Researcher: The target is a gamma-glutamylcyclotransferase AIG2-like domain-containing protein: MSSSGARHELLFSYGTLQLERVQLESFGRLLEGEEDAMPGFRRTMVEITDPEVLRKSGERFHPIVAPSGDPADEVAGKVFQVTAAELAAADLYEVADYKRVAVRLKSGKQAWVYIRA

The starting design is a 70-residue minibinder: QRLSRRQRRALRTFRRLYEIYSEERRKNGGKSSPAVDEARAFARRIFRNLSARFGDDFRDELRAQFPDFF

Backbone model:
Amino acid sequence: MSSSGARHELLFSYGTLQLERVQLESFGRLLEGEEDAMPGFRRTMVEITDPEVLRKSGERFHPIVAPSGDPADEVAGKVFQVTAAELAAADLYEVADYKRVAVRLKSGKQAWVYIRA
Amino acid sequence: QRLSRRQRRALRTFRRLYEIYSEERRKNGGKSSPAVDEARAFARRIFRNLSARFGDDFRDELRAQFPDFF
């Protein structure tokens, strides 16, 4: 209750942060989320060439999300209300190649999202 | 002792959590409140996770850099 009554940040996720297990491990609670979309981005497939990653994932291709240059493109996901502390802690979940950027969602909401740098 | 890239990222994250807790405490005149207690509890949760992930030397580094927290 107090985390929801304090100042909120919005965090958009198109990936595994939507999973309840990940939320419990990362934040110690389930997040309140709504379906939304991130315009101007496209999910594309990138070939996995690292033998160790291939062995662990069992997949030859991995989806990435990147700007497309076309405002008609979008990537679906969920936007979550998080505290500033939880947003800071989300950096621990994301891999080092990702950085947090601000985006305007299809709903008009301003949110943070992790994008590969 | 040189920290890894992952440890430096973890240290930055913990410092931010400490700053959030400290700001909340300042807003409450240094007194406890539900909001201060929650900020402290969350930072302590992350401290435990980081200690388990990176080991005792990193745990001791966090304790040394944030003595007012512990």

Where do they meet?

Modeller: Mainly along the target helix carrying Ala84, Ala85, Ala88, Ala89, Asp91 and Leu92, a largely nonpolar surface. Beside it lie the target's Leu24 to Gly28 stretch and a loop containing Val95 and Ala96. The binder faces this site with its first two helices. Every structure and binding outcome here is computed, not measured.

Researcher: Would E38L be preferred over the starting design, our reference?

Modeller: No, the reference is predicted to bind better. Glu38, in the binder's second helix, touches target Ser2 and hydrogen-bonds to the backbone of Ser3. Leucine's side chain cannot make that bond, which may be why the variant has no reliable pose.

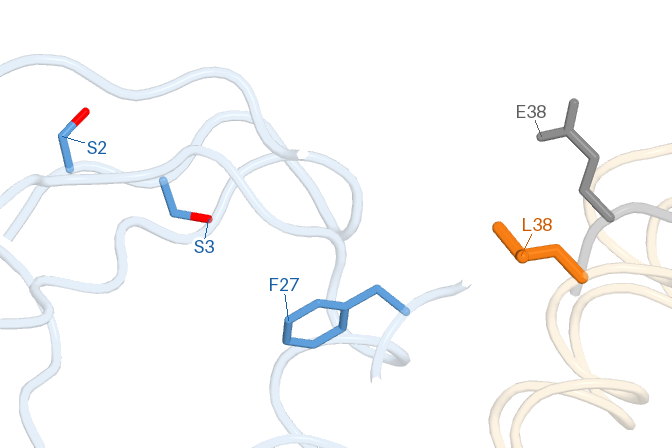
E38L near target Ser2, Ser3 and Phe27, with the old side chain gray, the new one orange and target residues blue. Only one of the repeated predictions is pictured each time, with dashes for its possible hydrogen bonds; the text follows the consensus of the predictions, so the two can differ.

Researcher: Is F42T expected to keep, gain or lose binding?

Modeller: It is likely to lose binding. Phe42, also in the second helix, rests against target Phe27, Ala85, Glu86 and Ala89. Threonine is probably too small and polar to fill that space, and the binder's placement becomes uncertain.

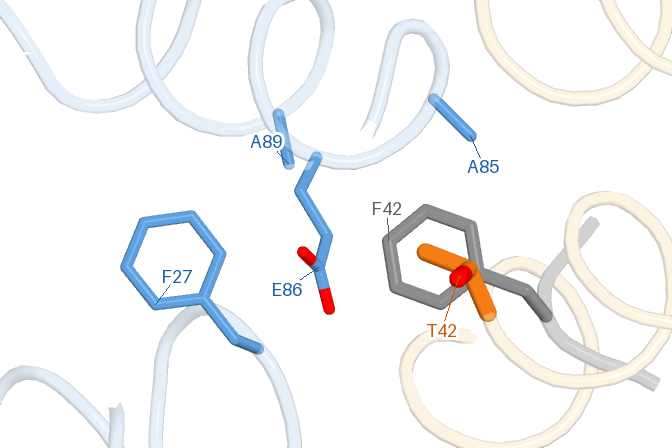
F42T with target Phe27, Ala85, Glu86 and Ala89.

Researcher: Does I46V improve complementarity at the interface?

Modeller: No, predicted binding is about unchanged, though the variant's pose is uncertain. Ile46, a turn further along, only grazes target Ser26, Ala89 and Leu92, so shortening it presumably sacrifices little.

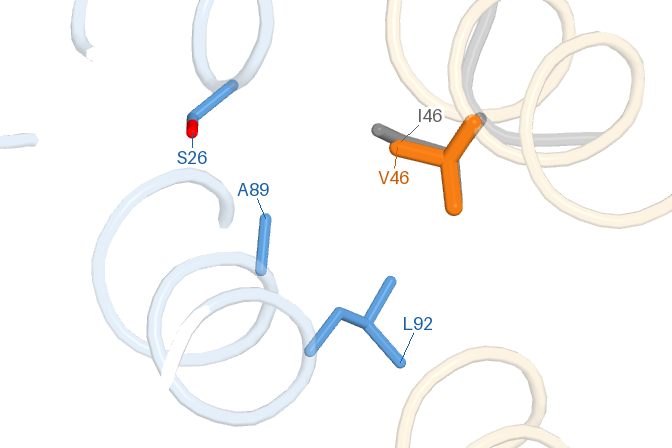
I46V with target Ser26, Ala89 and Leu92.

Researcher: What is the predicted consequence of A35K/R63E?

Modeller: Improvement, and it becomes the reference. Neither position 35 in the second helix nor 63 in the third contacts the target consistently, before or after. Binder Arg45 gains a contact with target Gly28, but the contacts don't really explain the result or single out either mutation.

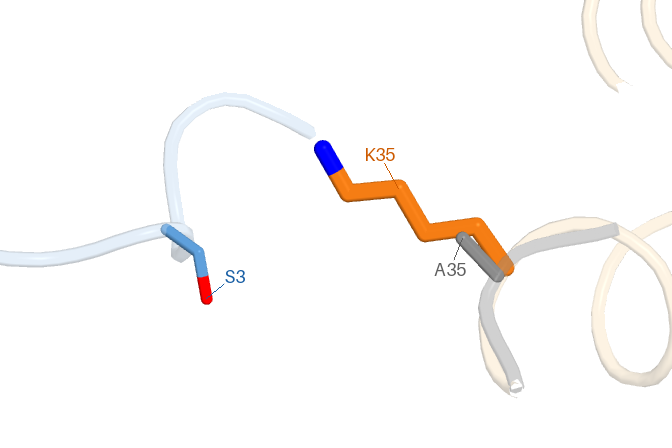
A35K near target Ser3.

Researcher: Suppose T13I is introduced. What happens to binding?

Modeller: It would probably weaken. Thr13, in the first helix, lies against target Leu92. Isoleucine seems a reasonable partner for leucine, yet no dependable pose emerges in this background, so the cause is unclear.

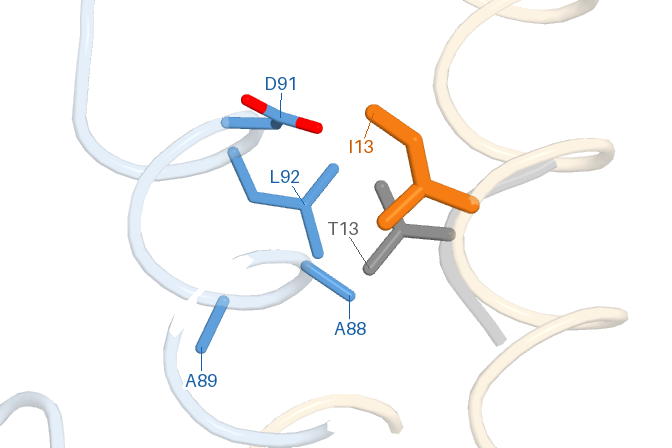
T13I with target Ala88, Ala89, Asp91 and Leu92.

Researcher: Is R9Y/K35H a poorer binder than the reference?

Modeller: Yes, it is predicted to be far poorer, with no clear pose. Arg9, in the first helix, touches target Ala96, while Lys35 has no lasting contact. A rigid ring may suit that loop less than flexible arginine does, but either mutation could be responsible.

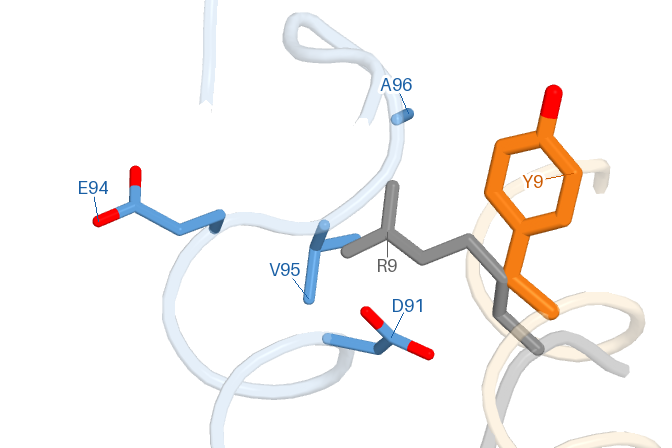
R9Y with target Asp91, Glu94, Val95 and Ala96.

Researcher: Would I46Q be preferred over the reference?

Modeller: Yes, it is predicted to bind better and becomes the reference. Where isoleucine only brushes the target, Gln46 packs against Ala89 and Leu92 and hydrogen-bonds to the Ser26 backbone. Its methylenes and amide tip seem to suit a spot where nonpolar surface meets exposed backbone. Binder Arg6 also gains packing and a backbone hydrogen bond at target Ala96, plus a salt bridge to Asp97.

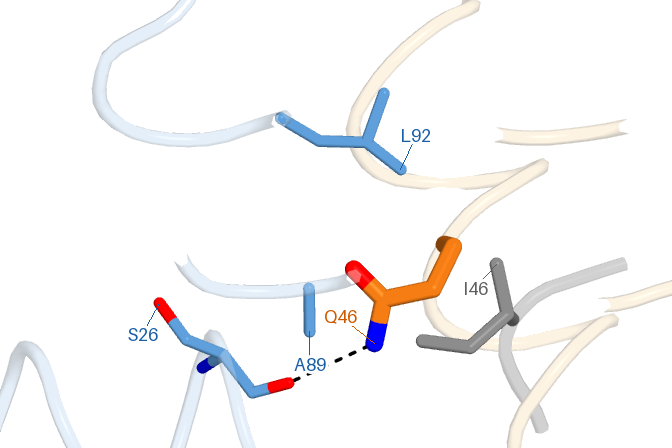
I46Q with target Ser26, Ala89 and Leu92.

Researcher: Should R45Y keep, gain or lose binding?

Modeller: It is likely to lose a great deal. Arg45, in the second helix, hydrogen-bonds to the target's Leu24 backbone and touches Gly28. Tyrosine keeps both contacts, and adds a bond to the Glu25 backbone and packing against Phe27. However, the pose shifts and binder Arg6 loses its hold on target Ala96 and Asp97. The local gain apparently costs the fit elsewhere.

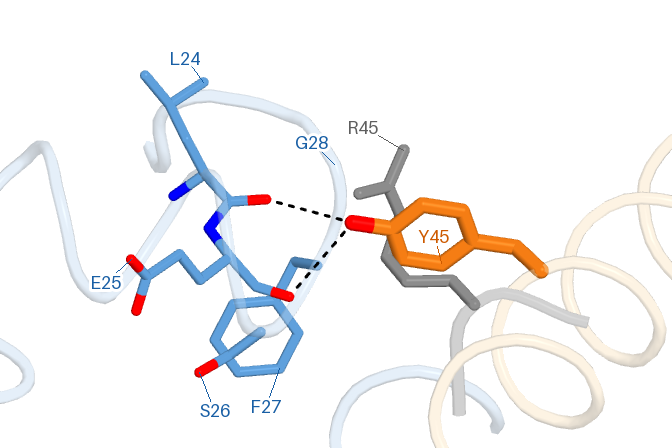
R45Y beside the target stretch from Leu24 to Gly28.

Researcher: Does F14M improve complementarity?

Modeller: No, predicted binding worsens sharply. Phe14, in the first helix, just reaches target Leu92, and methionine makes no consistent contact. Binder Arg6 loses its bonds to target Ala96 and Asp97, while binder Arg9 trades packing on Val95 for a bond to the Ala96 backbone. The ring may support the binder's own helix arrangement, since its direct contact hardly explains the loss.

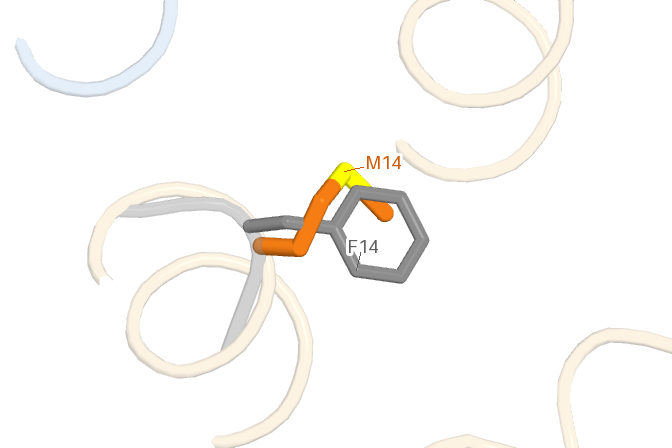
F14M, with no target residue close enough to be drawn.

Researcher: What verdict describes the expected effect of T13L?

Modeller: Decline. Thr13 now sits against target Ala88 and Leu92. Leucine keeps Leu92 and reaches Asp91 but leaves Ala88, suggesting that its shape fits less well.

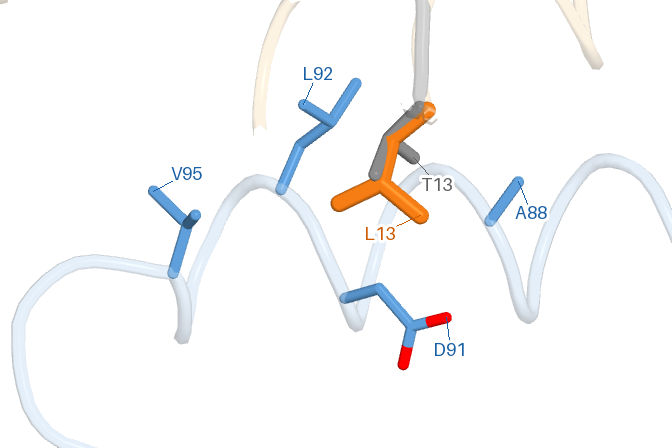
T13L with target Ala88, Asp91, Leu92 and Val95.

Researcher: Suppose T13I is introduced into the present reference. What happens?

Modeller: Binding would likely improve greatly, and this becomes the reference. Ile13 keeps threonine's contacts with target Ala88 and Leu92 and adds Asp91. Like threonine, and unlike leucine, it branches next to the backbone, which may preserve the fit while adding nonpolar surface. The earlier T13I design differs only in lacking Gln46, so the benefit appears to depend on that residue.

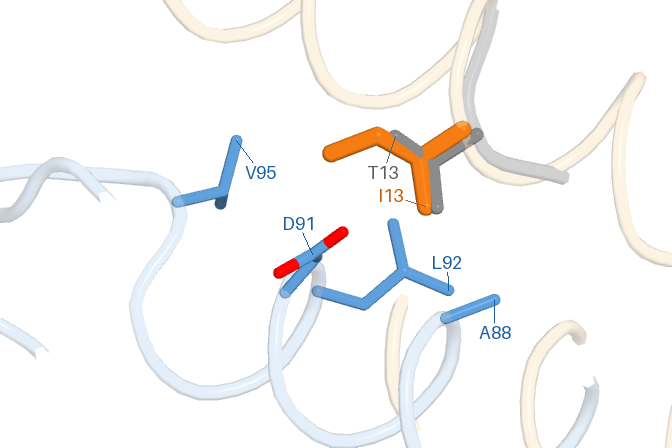
T13I with target Ala88, Asp91, Leu92 and Val95.

Researcher: Is L17N/L50G a poorer binder than the reference?

Modeller: Yes, much poorer in the prediction, and without a trustworthy pose. Leu17 in the first helix covers target Ala85 and Ala88, and Leu50 in the second meets target Leu92. Both mutations remove hydrophobic surface, and glycine can destabilize a helix, but their effects can't be separated.

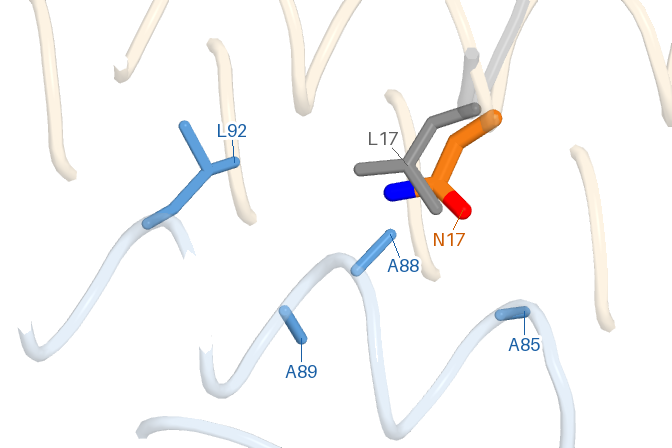
L17N, with the variant laid onto the earlier design's pose, near target Ala85, Ala88, Ala89 and Leu92.

Researcher: Would R6E/Q46E be preferred over the reference?

Modeller: No, the reference is predicted to bind far better, and the variant has no settled pose. Glutamate at position 6, in the first helix, could repel target Asp97, arginine's salt-bridge partner. At 46 it lacks the amide that can donate a hydrogen bond to the target's Ser26 backbone. Either or both could matter.

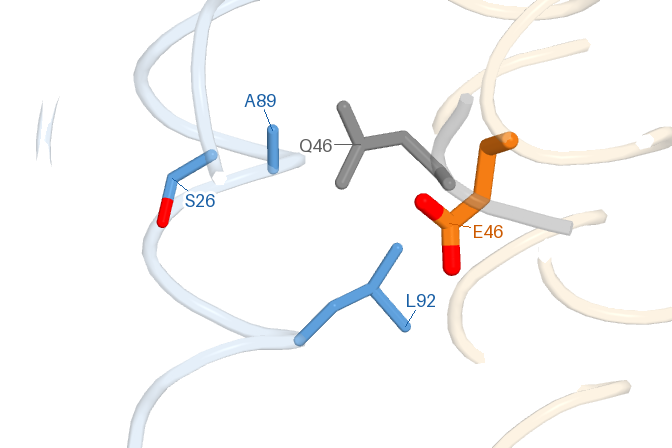
Q46E with target Ser26, Ala89 and Leu92.

Researcher: Is R16Y expected to keep, gain or lose binding?

Modeller: It is likely to keep it, and the reference stays. Arg16, in the first helix, forms a salt bridge with target Asp91 but sits near the like charge of target Arg100. Tyrosine gives up both and leans on target Ala88, while binder Arg45 gains contact with target Glu25. These changes may roughly cancel.

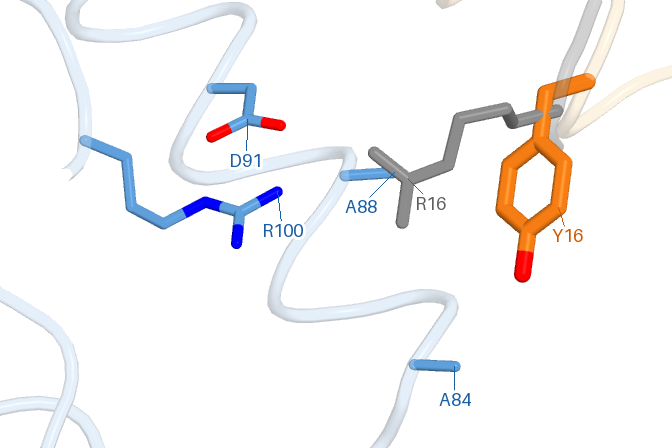
R16Y with target Ala84, Ala88, Asp91 and Arg100.

Researcher: Does I20L improve complementarity?

Modeller: No, predicted binding is essentially unchanged, so we keep Ile20. Both side chains cover target Ala84 and Ala85 from the first helix, and this patch seems indifferent to their branching.

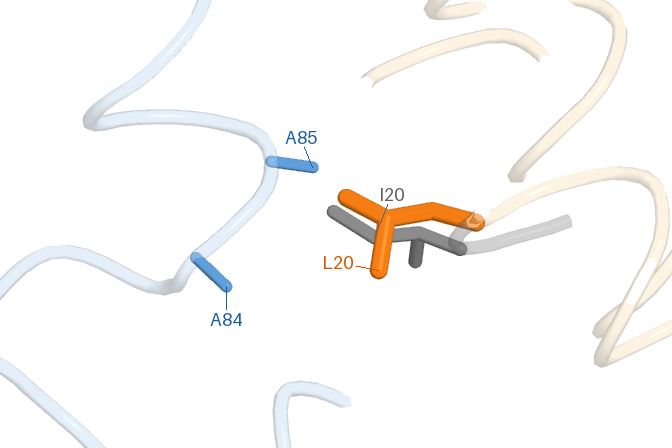
I20L with target Ala84 and Ala85.

Researcher: What is predicted for F14I/Q46H?

Modeller: Decline. Ile14 skims target Leu92 as phenylalanine does, and His46 retains glutamine's contacts while also pressing against target Ser26. Yet binder Arg45 leaves target Gly28, and binder Asn49 and Arg53 lose their hydrogen bonds to the backbones of target Glu25 and Tyr93. Either mutation might be unsettling the second helix.

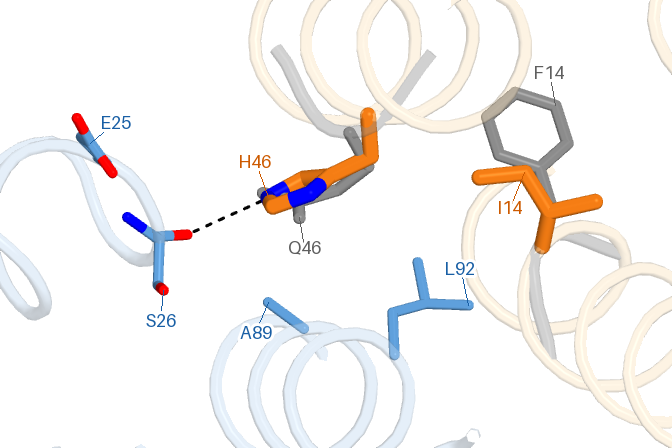
F14I/Q46H with target Glu25, Ser26, Ala89 and Leu92.

Researcher: Suppose Q46R is introduced. What happens to binding?

Modeller: It would probably weaken greatly, and no convincing pose remains. Arginine can donate hydrogen bonds too, but it may be too long and charged for glutamine's place among target Ser26, Ala89 and Leu92.

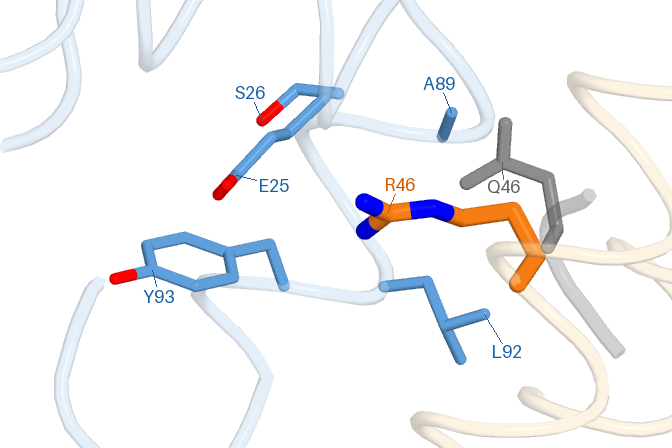
Q46R with target Glu25, Ser26, Ala89, Leu92 and Tyr93.

Researcher: Is R6T/F42L a poorer binder than the reference?

Modeller: No, it is predicted to be better and becomes the reference. Thr6 gives up arginine's bonds to target Ala96 and Asp97 but nestles against Val95 and Ala96. Leu42 retains phenylalanine's contacts with target Phe27, Ala85, Glu86 and Ala89, so a ring seems unnecessary there. Binder Arg45 gains packing against target Glu25 and Ser26, while binder Arg53 loses its bond to target Tyr93. Neither mutation can take the credit alone.

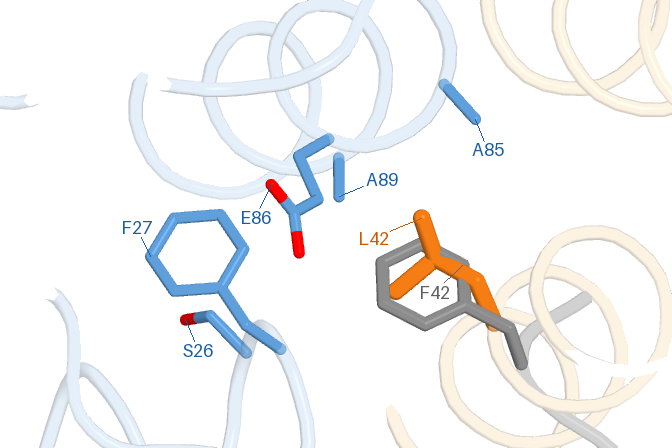
F42L with target Ser26, Phe27, Ala85, Glu86 and Ala89.

Researcher: Which design is best overall?

Modeller: That one, R6T/T13I/A35K/F42L/I46Q/R63E. It has a confidently modelled interface and is predicted to bind far better than the starting design: QRLSRTQRRALRIFRRLYEIYSEERRKNGGKSSPKVDEARALARRQFRNLSARFGDDFRDELEAQFPDFF

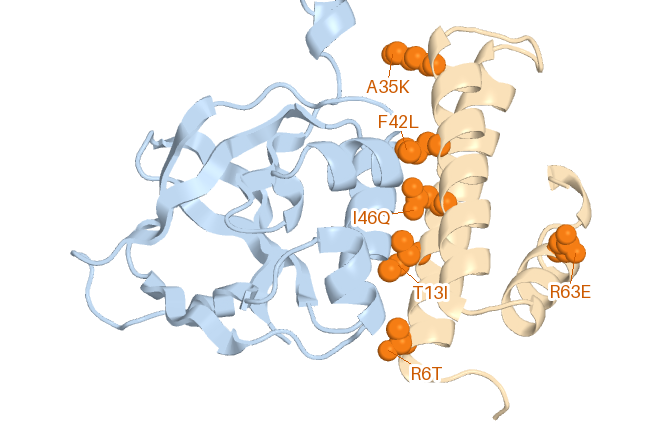
The final complex, with the target pale blue, the binder pale orange and side chains that differ from the start as orange spheres.

Researcher: What does this target want from a binder?

Modeller: The predictions favor nonpolar side chains along the target's alanine-rich helix and around its Leu92: isoleucine at binder position 13, leucine at 17 and 50, isoleucine or leucine at 20, and leucine or phenylalanine at 42. Around them, they favor hydrogen bonds to the target backbone, from Gln46 to Ser26, Arg45 to Leu24, Asn49 to Glu25, Arg53 to Leu92, and Arg9 to Val95 and Tyr98. Ile13 helps only in the design that already has Gln46. Position 16 accepts arginine or tyrosine, and position 6 can do without its salt bridge, at least alongside Leu42.

They favor keeping Phe14 and Glu38, and avoiding leucine at 13, threonine at 42, tyrosine at 45 and arginine at 46. Stripping the leucines from both 17 and 50, or putting glutamate at both 6 and 46, also fares poorly. Extra local contacts can accompany weaker predicted binding when the rest of the interface loses its fit.